The target was a DUF1801 domain-containing protein from an unclassified Psychrosphaera.

Target sequence: MQYDVNTPEHYVAALEDDWRKEKLLLLQQKILEMAPETELSINYKMLCFKINDIVMCHLNAQKNTVSLYVGNISKVDPTGQLLKGYNLGKGCIRLSKTKSITNENFTSFLTKMVTMGRSGIDLSC

Starting nanobody, numbered sequentially: EVQLVESGGGLVQAGESLRLSCAASGSSSPPLQQGWYRQPPGKQREGVAAIYTYGFKVYAESVKGRFAISKANAKNTVYLQMNSLRPEDTAVYYCKVWVSGKHYWGQGTQVTVSS

All structures and binding outcomes described here were predicted by a model, not measured.

## Mutant 1: L32K+F56V+Y59F

Binder L32, in CDR1, lay against the target's helical residues E22, L25 and L26. In CDR2, F56 covered target P8, E9 and L40, while Y59 only grazed target Y3. With L32K+F56V+Y59F, the nanobody scored below the starting design, and the model could not place it reliably. A charge beside leucines or the loss of the ring at 56 could have been responsible.

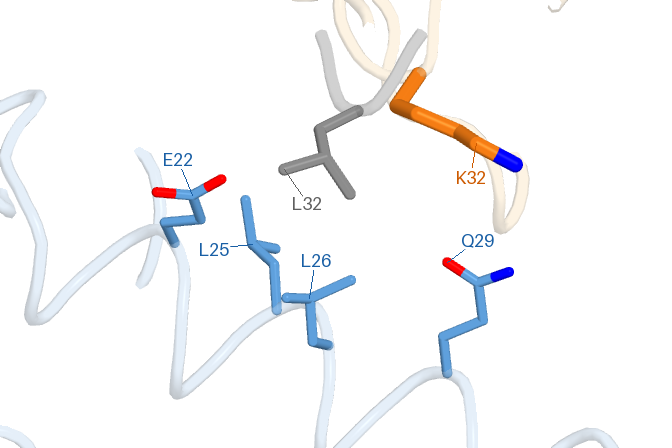
L32K, overlaid on the earlier pose near target E22, L25 and L26, with the old side chain gray, the new one orange and target residues blue. Throughout, dashed lines are the polar contacts of just the one model drawn; only those that persist from model to model count as bonds in the text.

## Mutant 2: L32Y+F56Y+V58G

L32Y+F56Y+V58G changed the same leucine and phenylalanine, along with binder V58, which rested on target E9 and A13. This mutant was less likely to bind, by the model, and had no dependable pose. Nonpolar side chains had gained polar groups or disappeared, but their separate effects could not be told apart.

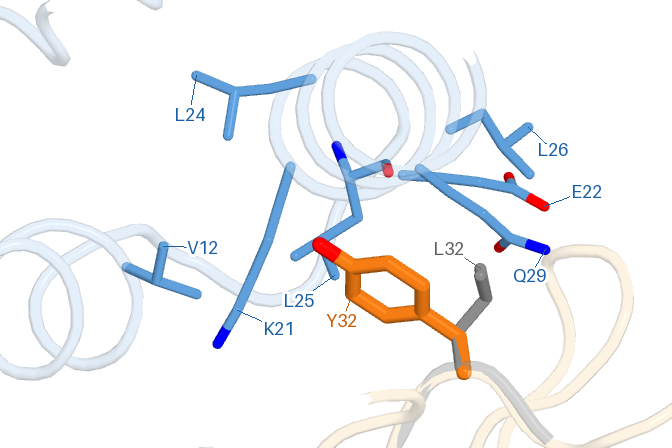
L32Y, overlaid on the earlier pose near target E22, L25 and L26.

## Mutant 3: L32R

L32R alone replaced the binder leucine that met target E22, L25 and L26. It was predicted to be harmful, and the binding arrangement became uncertain. Although arginine could in principle pair with E22, the neighboring target leucines probably made this a place for a compact, nonpolar side chain.

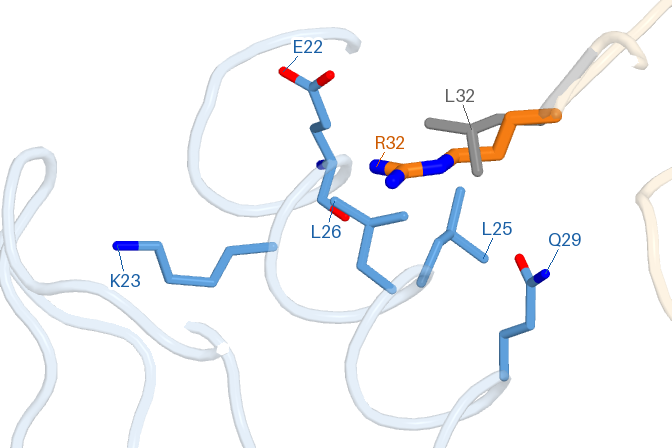
L32R, overlaid on the earlier pose near target E22, L25 and L26.

## Mutant 4: F56V

F56V removed the binder ring that spanned target P8, E9 and L40. The mutant was expected to be a weaker binder, and no convincing complex emerged. Valine is hydrophobic but short and branched near the backbone, so it probably lacked the reach to cover this patch.

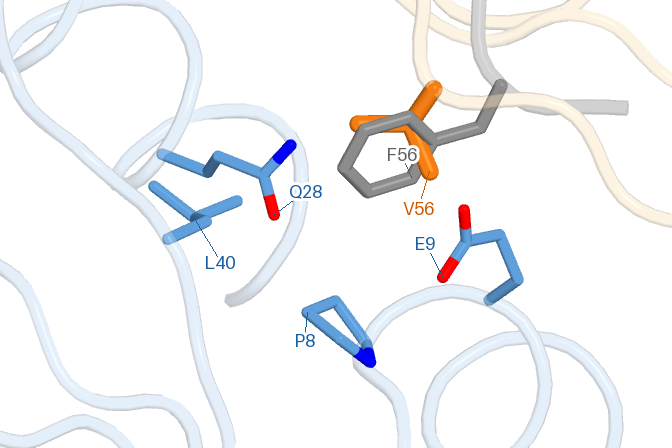
F56V with target P8, E9 and L40.

## Mutant 5: K57I

K57I altered a CDR2 lysine that made only glancing contact with target E9. The modelled interface improved, and this became the working design. Isoleucine was just as marginal to E9, and elsewhere binder W98 lost contact with target D18. The contacts did not explain the gain.

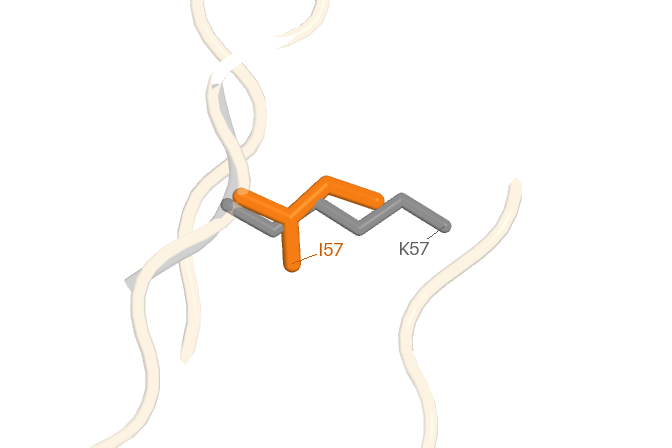
K57I, with no target residue close enough to be drawn.

## Mutant 6: Y54F

Y54F took the hydroxyl off a CDR2 tyrosine lying on target Q29 and L32. The mutant scored above the working design and replaced it. The ring kept those partners and also met target Q28. The hydroxyl may have been awkward to accommodate against this partly nonpolar stretch of helix.

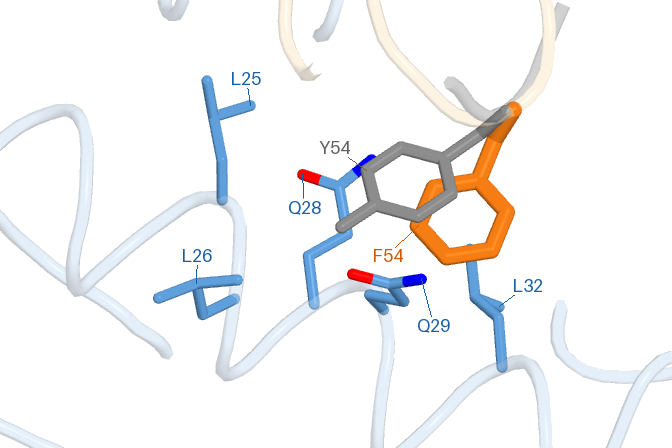
Y54F with target Q28, Q29 and L32.

## Mutant 7: F54Y+S100G+H103Y

F54Y+S100G+H103Y restored that hydroxyl beside target Q28, Q29 and L32 and changed two CDR3 residues. Binder S100 had no lasting target contact, whereas H103 leaned on target D17. The modelled interface deteriorated sharply, leaving no trustworthy pose. Undoing Y54F probably contributed, though a more flexible loop or a larger ring beside D17 may also have mattered.

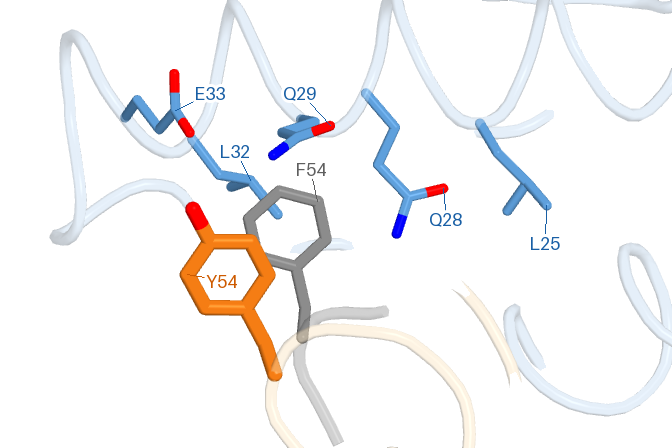
F54Y, overlaid on the earlier pose near target Q28, Q29 and L32.

## Mutant 8: Q33N+T53N+F54T

Binder Q33 brushed target D17 and K21, T53 touched target L25, and F54 covered target Q28, Q29 and L32. Together, Q33N+T53N+F54T were predicted to be harmful. N53 formed a hydrogen bond to Q29, but N33 lost steady contact, T54 no longer reached target L32, and binder G101 lost its backbone hydrogen bond to target E22. The new bond apparently did not make up for these losses.

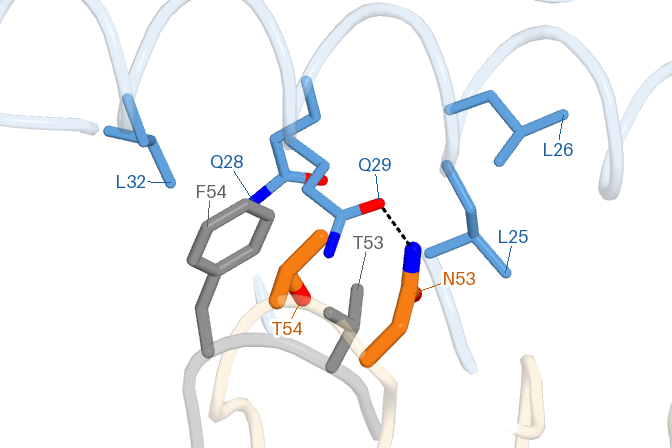
F54T and T53N with target L25, Q28, Q29 and L32.

## Mutant 9: Y52T+F54N+F56Y

Y52T+F54N+F56Y changed the aromatic residues of CDR2. Y52 lay on target V12, A13 and K21 and hydrogen-bonded to the lysine. F54 met target Q28, Q29 and L32, and F56 now touched target V12 and Q28 as well as P8, E9 and L40. The mutant was far less likely to bind, by the model, which found no reliable placement. The loop had probably lost too much nonpolar surface at once.

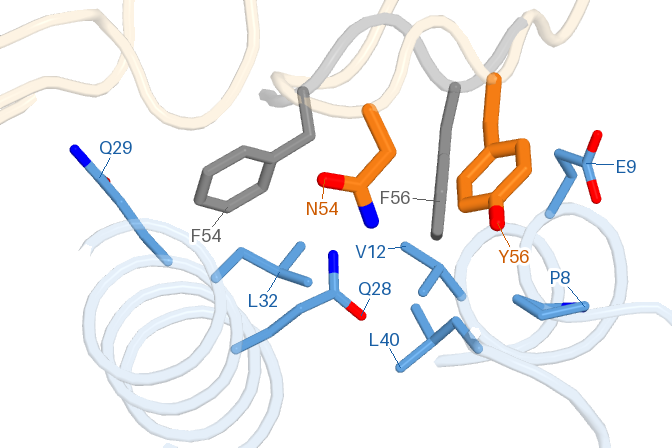
F56Y and F54N with target P8, E9, Q28, Q29 and L32.

## Mutant 10: L32E+Y52L+V58I

L32E+Y52L+V58I affected the binder leucine beside target E22, L25 and L26, the tyrosine bonded to target K21, and the valine on target E9 and A13. The mutant scored far below the working design, and its pose was uncertain. A glutamate near E22 risked repulsion, and leucine at 52 could offer no side-chain hydrogen bond, but neither explanation was tested alone.

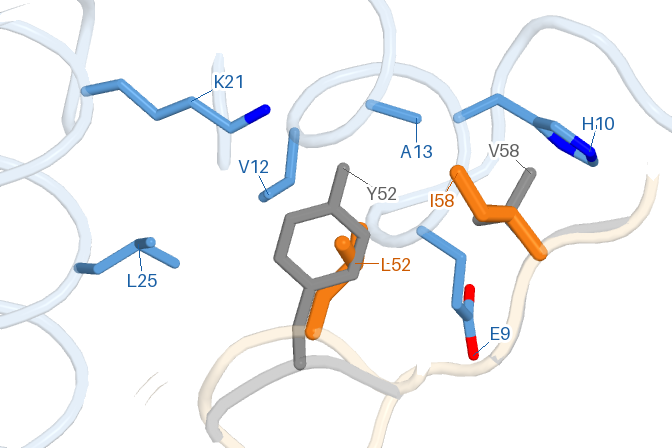
Y52L and V58I, overlaid on the earlier pose near target E9, V12, A13 and K21.

## Mutant 11: W98F

W98F shrank the CDR3 ring that lay across target D17, K21 and E22. The result was expected to be a much weaker binder, with no well-defined complex. In these surroundings, the smaller ring may have been unable to replace the broad face of tryptophan.

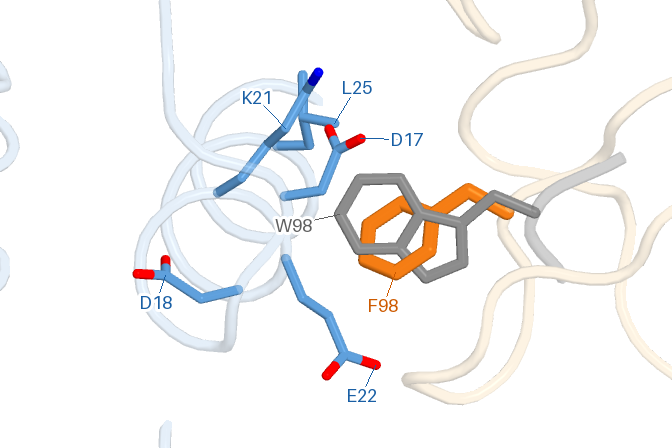
W98F with target D17, K21, E22 and L25.

## Mutant 12: Y52H+F54Y+F56Y

Y52H+F54Y+F56Y kept rings at all three CDR2 positions, which faced target V12 and K21, Q28 to L32, and the patch around P8, respectively. The combination was predicted to be very harmful, and the model could not settle on a pose. Each replacement was more polar, suggesting that aromatic character alone was not enough.

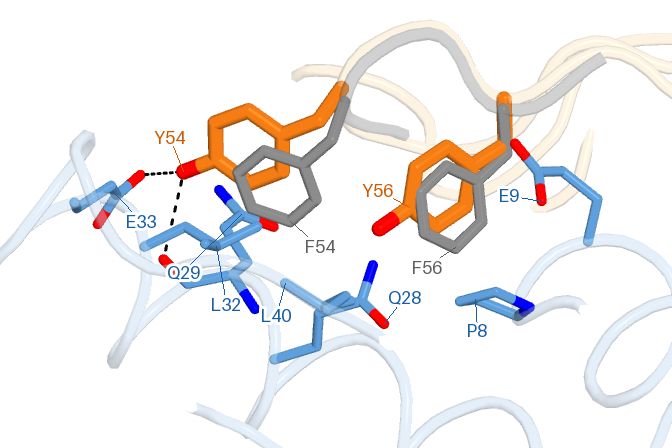
F56Y and F54Y with target P8, E9, Q29, L32 and L40.

## Mutant 13: T53V+W98F+H103S

Before T53V+W98F+H103S, binder T53 touched target L25, W98 covered target D17, K21 and E22, and H103 rested on D17. The modelled interface improved greatly, making this the working design.

V53 met target Q29, F98 added L25 to the tryptophan's partners, and S103 hydrogen-bonded to D17. Elsewhere, binder F54 reached L25 and F56 left target V12. Target K21 exchanged its hydrogen bond with binder Y52 for one with Q33, and came near the like charge of binder K96. Since W98F alone had been strongly unfavorable, its effect depended on one or both companions. A small hydrogen-bond donor at 103 may have let the smaller ring settle differently.

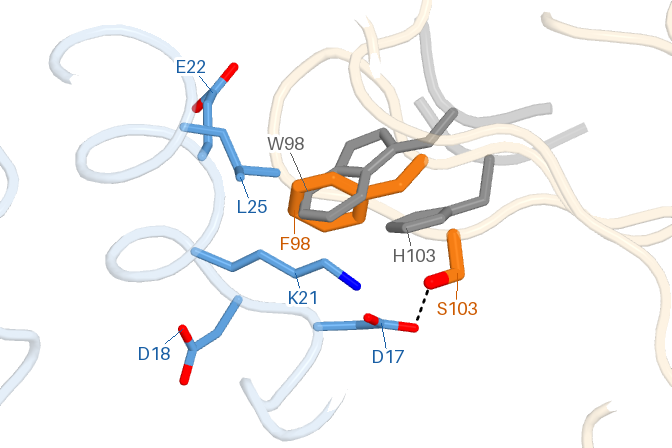
W98F and H103S with target D17, K21, E22 and L25.

## Mutant 14: F98Y

F98Y added a hydroxyl to the binder ring now lying among target D17, K21, E22 and L25. The mutant was much less likely to bind, by the model, and could not be positioned with confidence. The site probably had no room or suitable partner for a hydroxyl at the ring's tip, despite the charged residues around it.

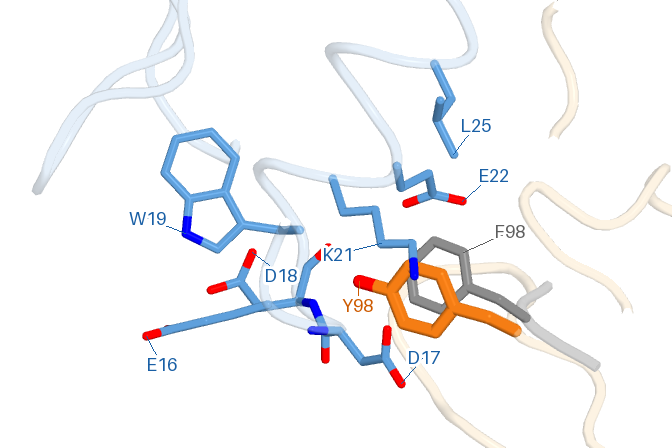
F98Y, overlaid on the earlier pose near target D17, K21, E22 and L25.

## Mutant 15: G101W

G101W put a large side chain on a CDR3 glycine whose backbone hydrogen-bonded to target E22. It scored below the working design. The tryptophan kept that bond, added another to E22 and touched target W19 and K97, but binder F98 lost contact with target L25. Extra contacts at the edge may have come at the expense of central packing.

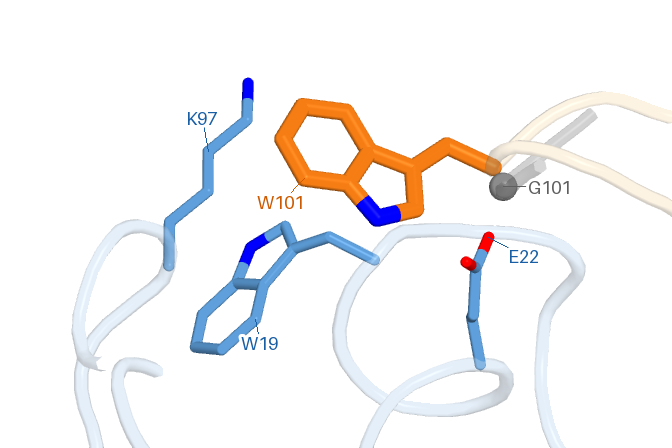
G101W with target W19, E22 and K97.

## Mutant 16: F54T

F54T, this time alone, removed the binder ring covering target L25, Q28, Q29 and L32. It was predicted to be harmless but brought no gain, so F54 stayed. Threonine retained the glutamine contacts, while binder F56 picked up target V12 and Q28, perhaps in compensation. A ring at 54 was evidently dispensable in this design.

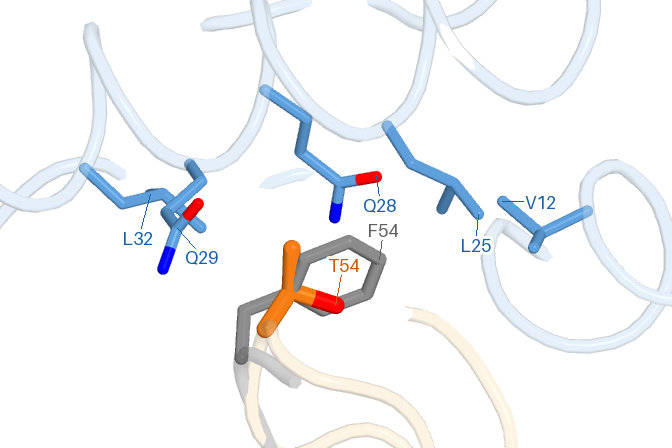
F54T with target L25, Q28, Q29 and L32.

## Mutant 17: K96S

K96S removed a CDR3 lysine that formed a salt bridge with target D17 while sitting close to the positive charge of target K21. The modelled interface deteriorated severely. Serine made no steady contact and the pose shifted, with binder F54 leaving target L25 and Q28 and meeting target E33. The salt bridge appeared to anchor the nanobody, outweighing any repulsion from K21.

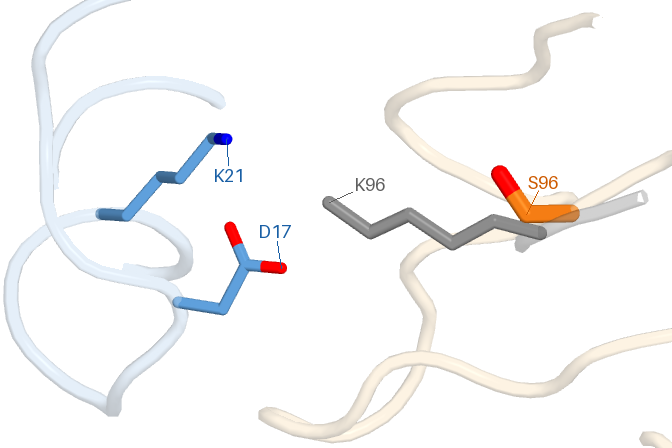
K96S with target D17 and K21.

## Mutant 18: F54A+F56M+S100E

F54A+F56M+S100E replaced the binder rings on target L25, Q28, Q29 and L32 and on P8, E9 and L40, plus a serine that skimmed target E22. The mutant scored about level with the working design and was not kept. A54 and E100 made only faint contacts, while M56 lay on P8, E9 and V12. Binder V53 gained L25 as F98 lost it, and S103 packed less against target D17. Methionine seemed to supply the reach that valine had lacked.

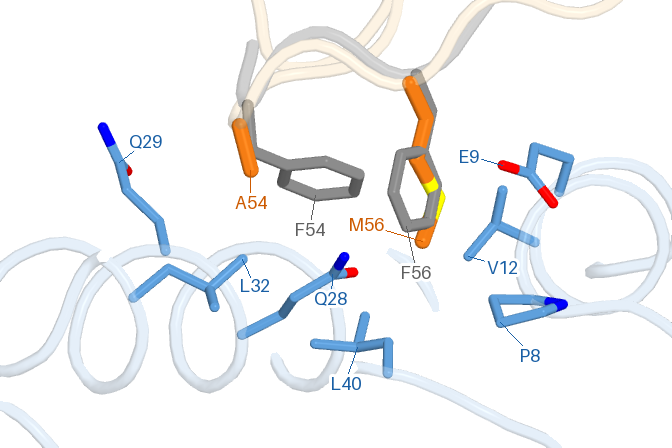
F56M and F54A with target P8, E9, V12, Q28 and L32.

## Mutant 19: Q33E+G55N+F56M

Binder Q33 hydrogen-bonded to target K21, G55 had no regular partner, and F56 covered target P8, E9 and L40. With Q33E+G55N+F56M, the nanobody was expected to be a stronger binder, and the mutations were kept. Binder E33 formed a salt bridge with K21, despite the nearby negative charge of target D17. N55 made no steady contact, and M56 held P8 and E9. The new charge pair was a plausible source of the gain, although no mutant isolated it.

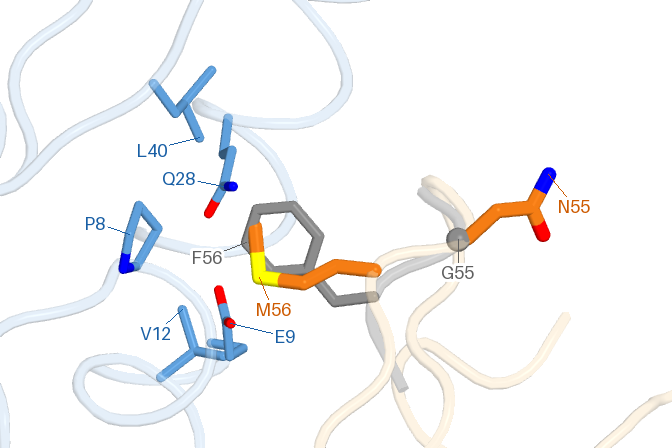
F56M and G55N with target P8, E9, V12 and L40.

## What the predictions favored

The best design was mutant 19, which carried Q33E+T53V+Y54F+G55N+F56M+K57I+W98F+H103S. It scored far above the starting nanobody, with a confidently predicted interface.

Final sequence: EVQLVESGGGLVQAGESLRLSCAASGSSSPPLEQGWYRQPPGKQREGVAAIYVFNMIVYAESVKGRFAISKANAKNTVYLQMNSLRPEDTAVYYCKVFVSGKSYWGQGTQVTVSS

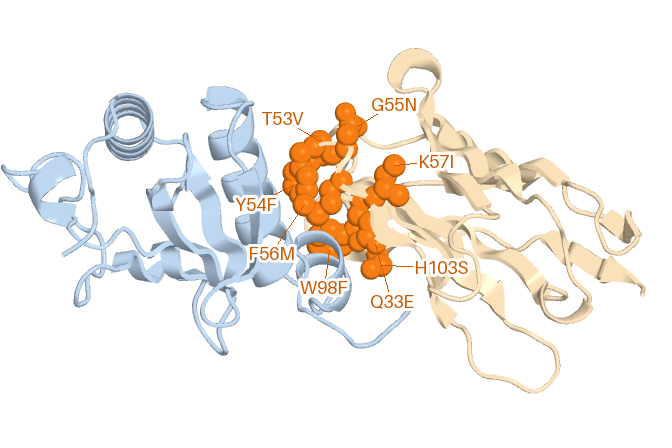
The final complex, with the target pale blue, the binder pale orange and side chains that differ from the start as orange spheres.

The predictions favored complementary charges at target D17 and K21. Binder K96 paired with D17 and had the clearest support, while S103 added a hydrogen bond to D17 and E33 paired with K21. Next to these, binder L32, Y52 and F98 gathered around target L25. Leucine at 32 and tyrosine at 52 were never replaced without a predicted loss, although 52 was changed only in combinations. Phenylalanine suited 98 only when introduced together with V53 and S103. Glycine at 101 offered a backbone hydrogen bond to target E22.

Along the rest of CDR2, the model favored a long nonpolar side chain at 56, phenylalanine or methionine, over target P8 and E9, with V58 against E9 and A13. Position 54 preferred phenylalanine to tyrosine but could tolerate smaller residues. Isoleucine was favored over lysine at 57, for no evident reason.

The changes to avoid, by these predictions, were a charge at binder position 32, a short side chain at 56, tyrosine at 54 or 98, tryptophan at 101 and loss of the lysine at 96.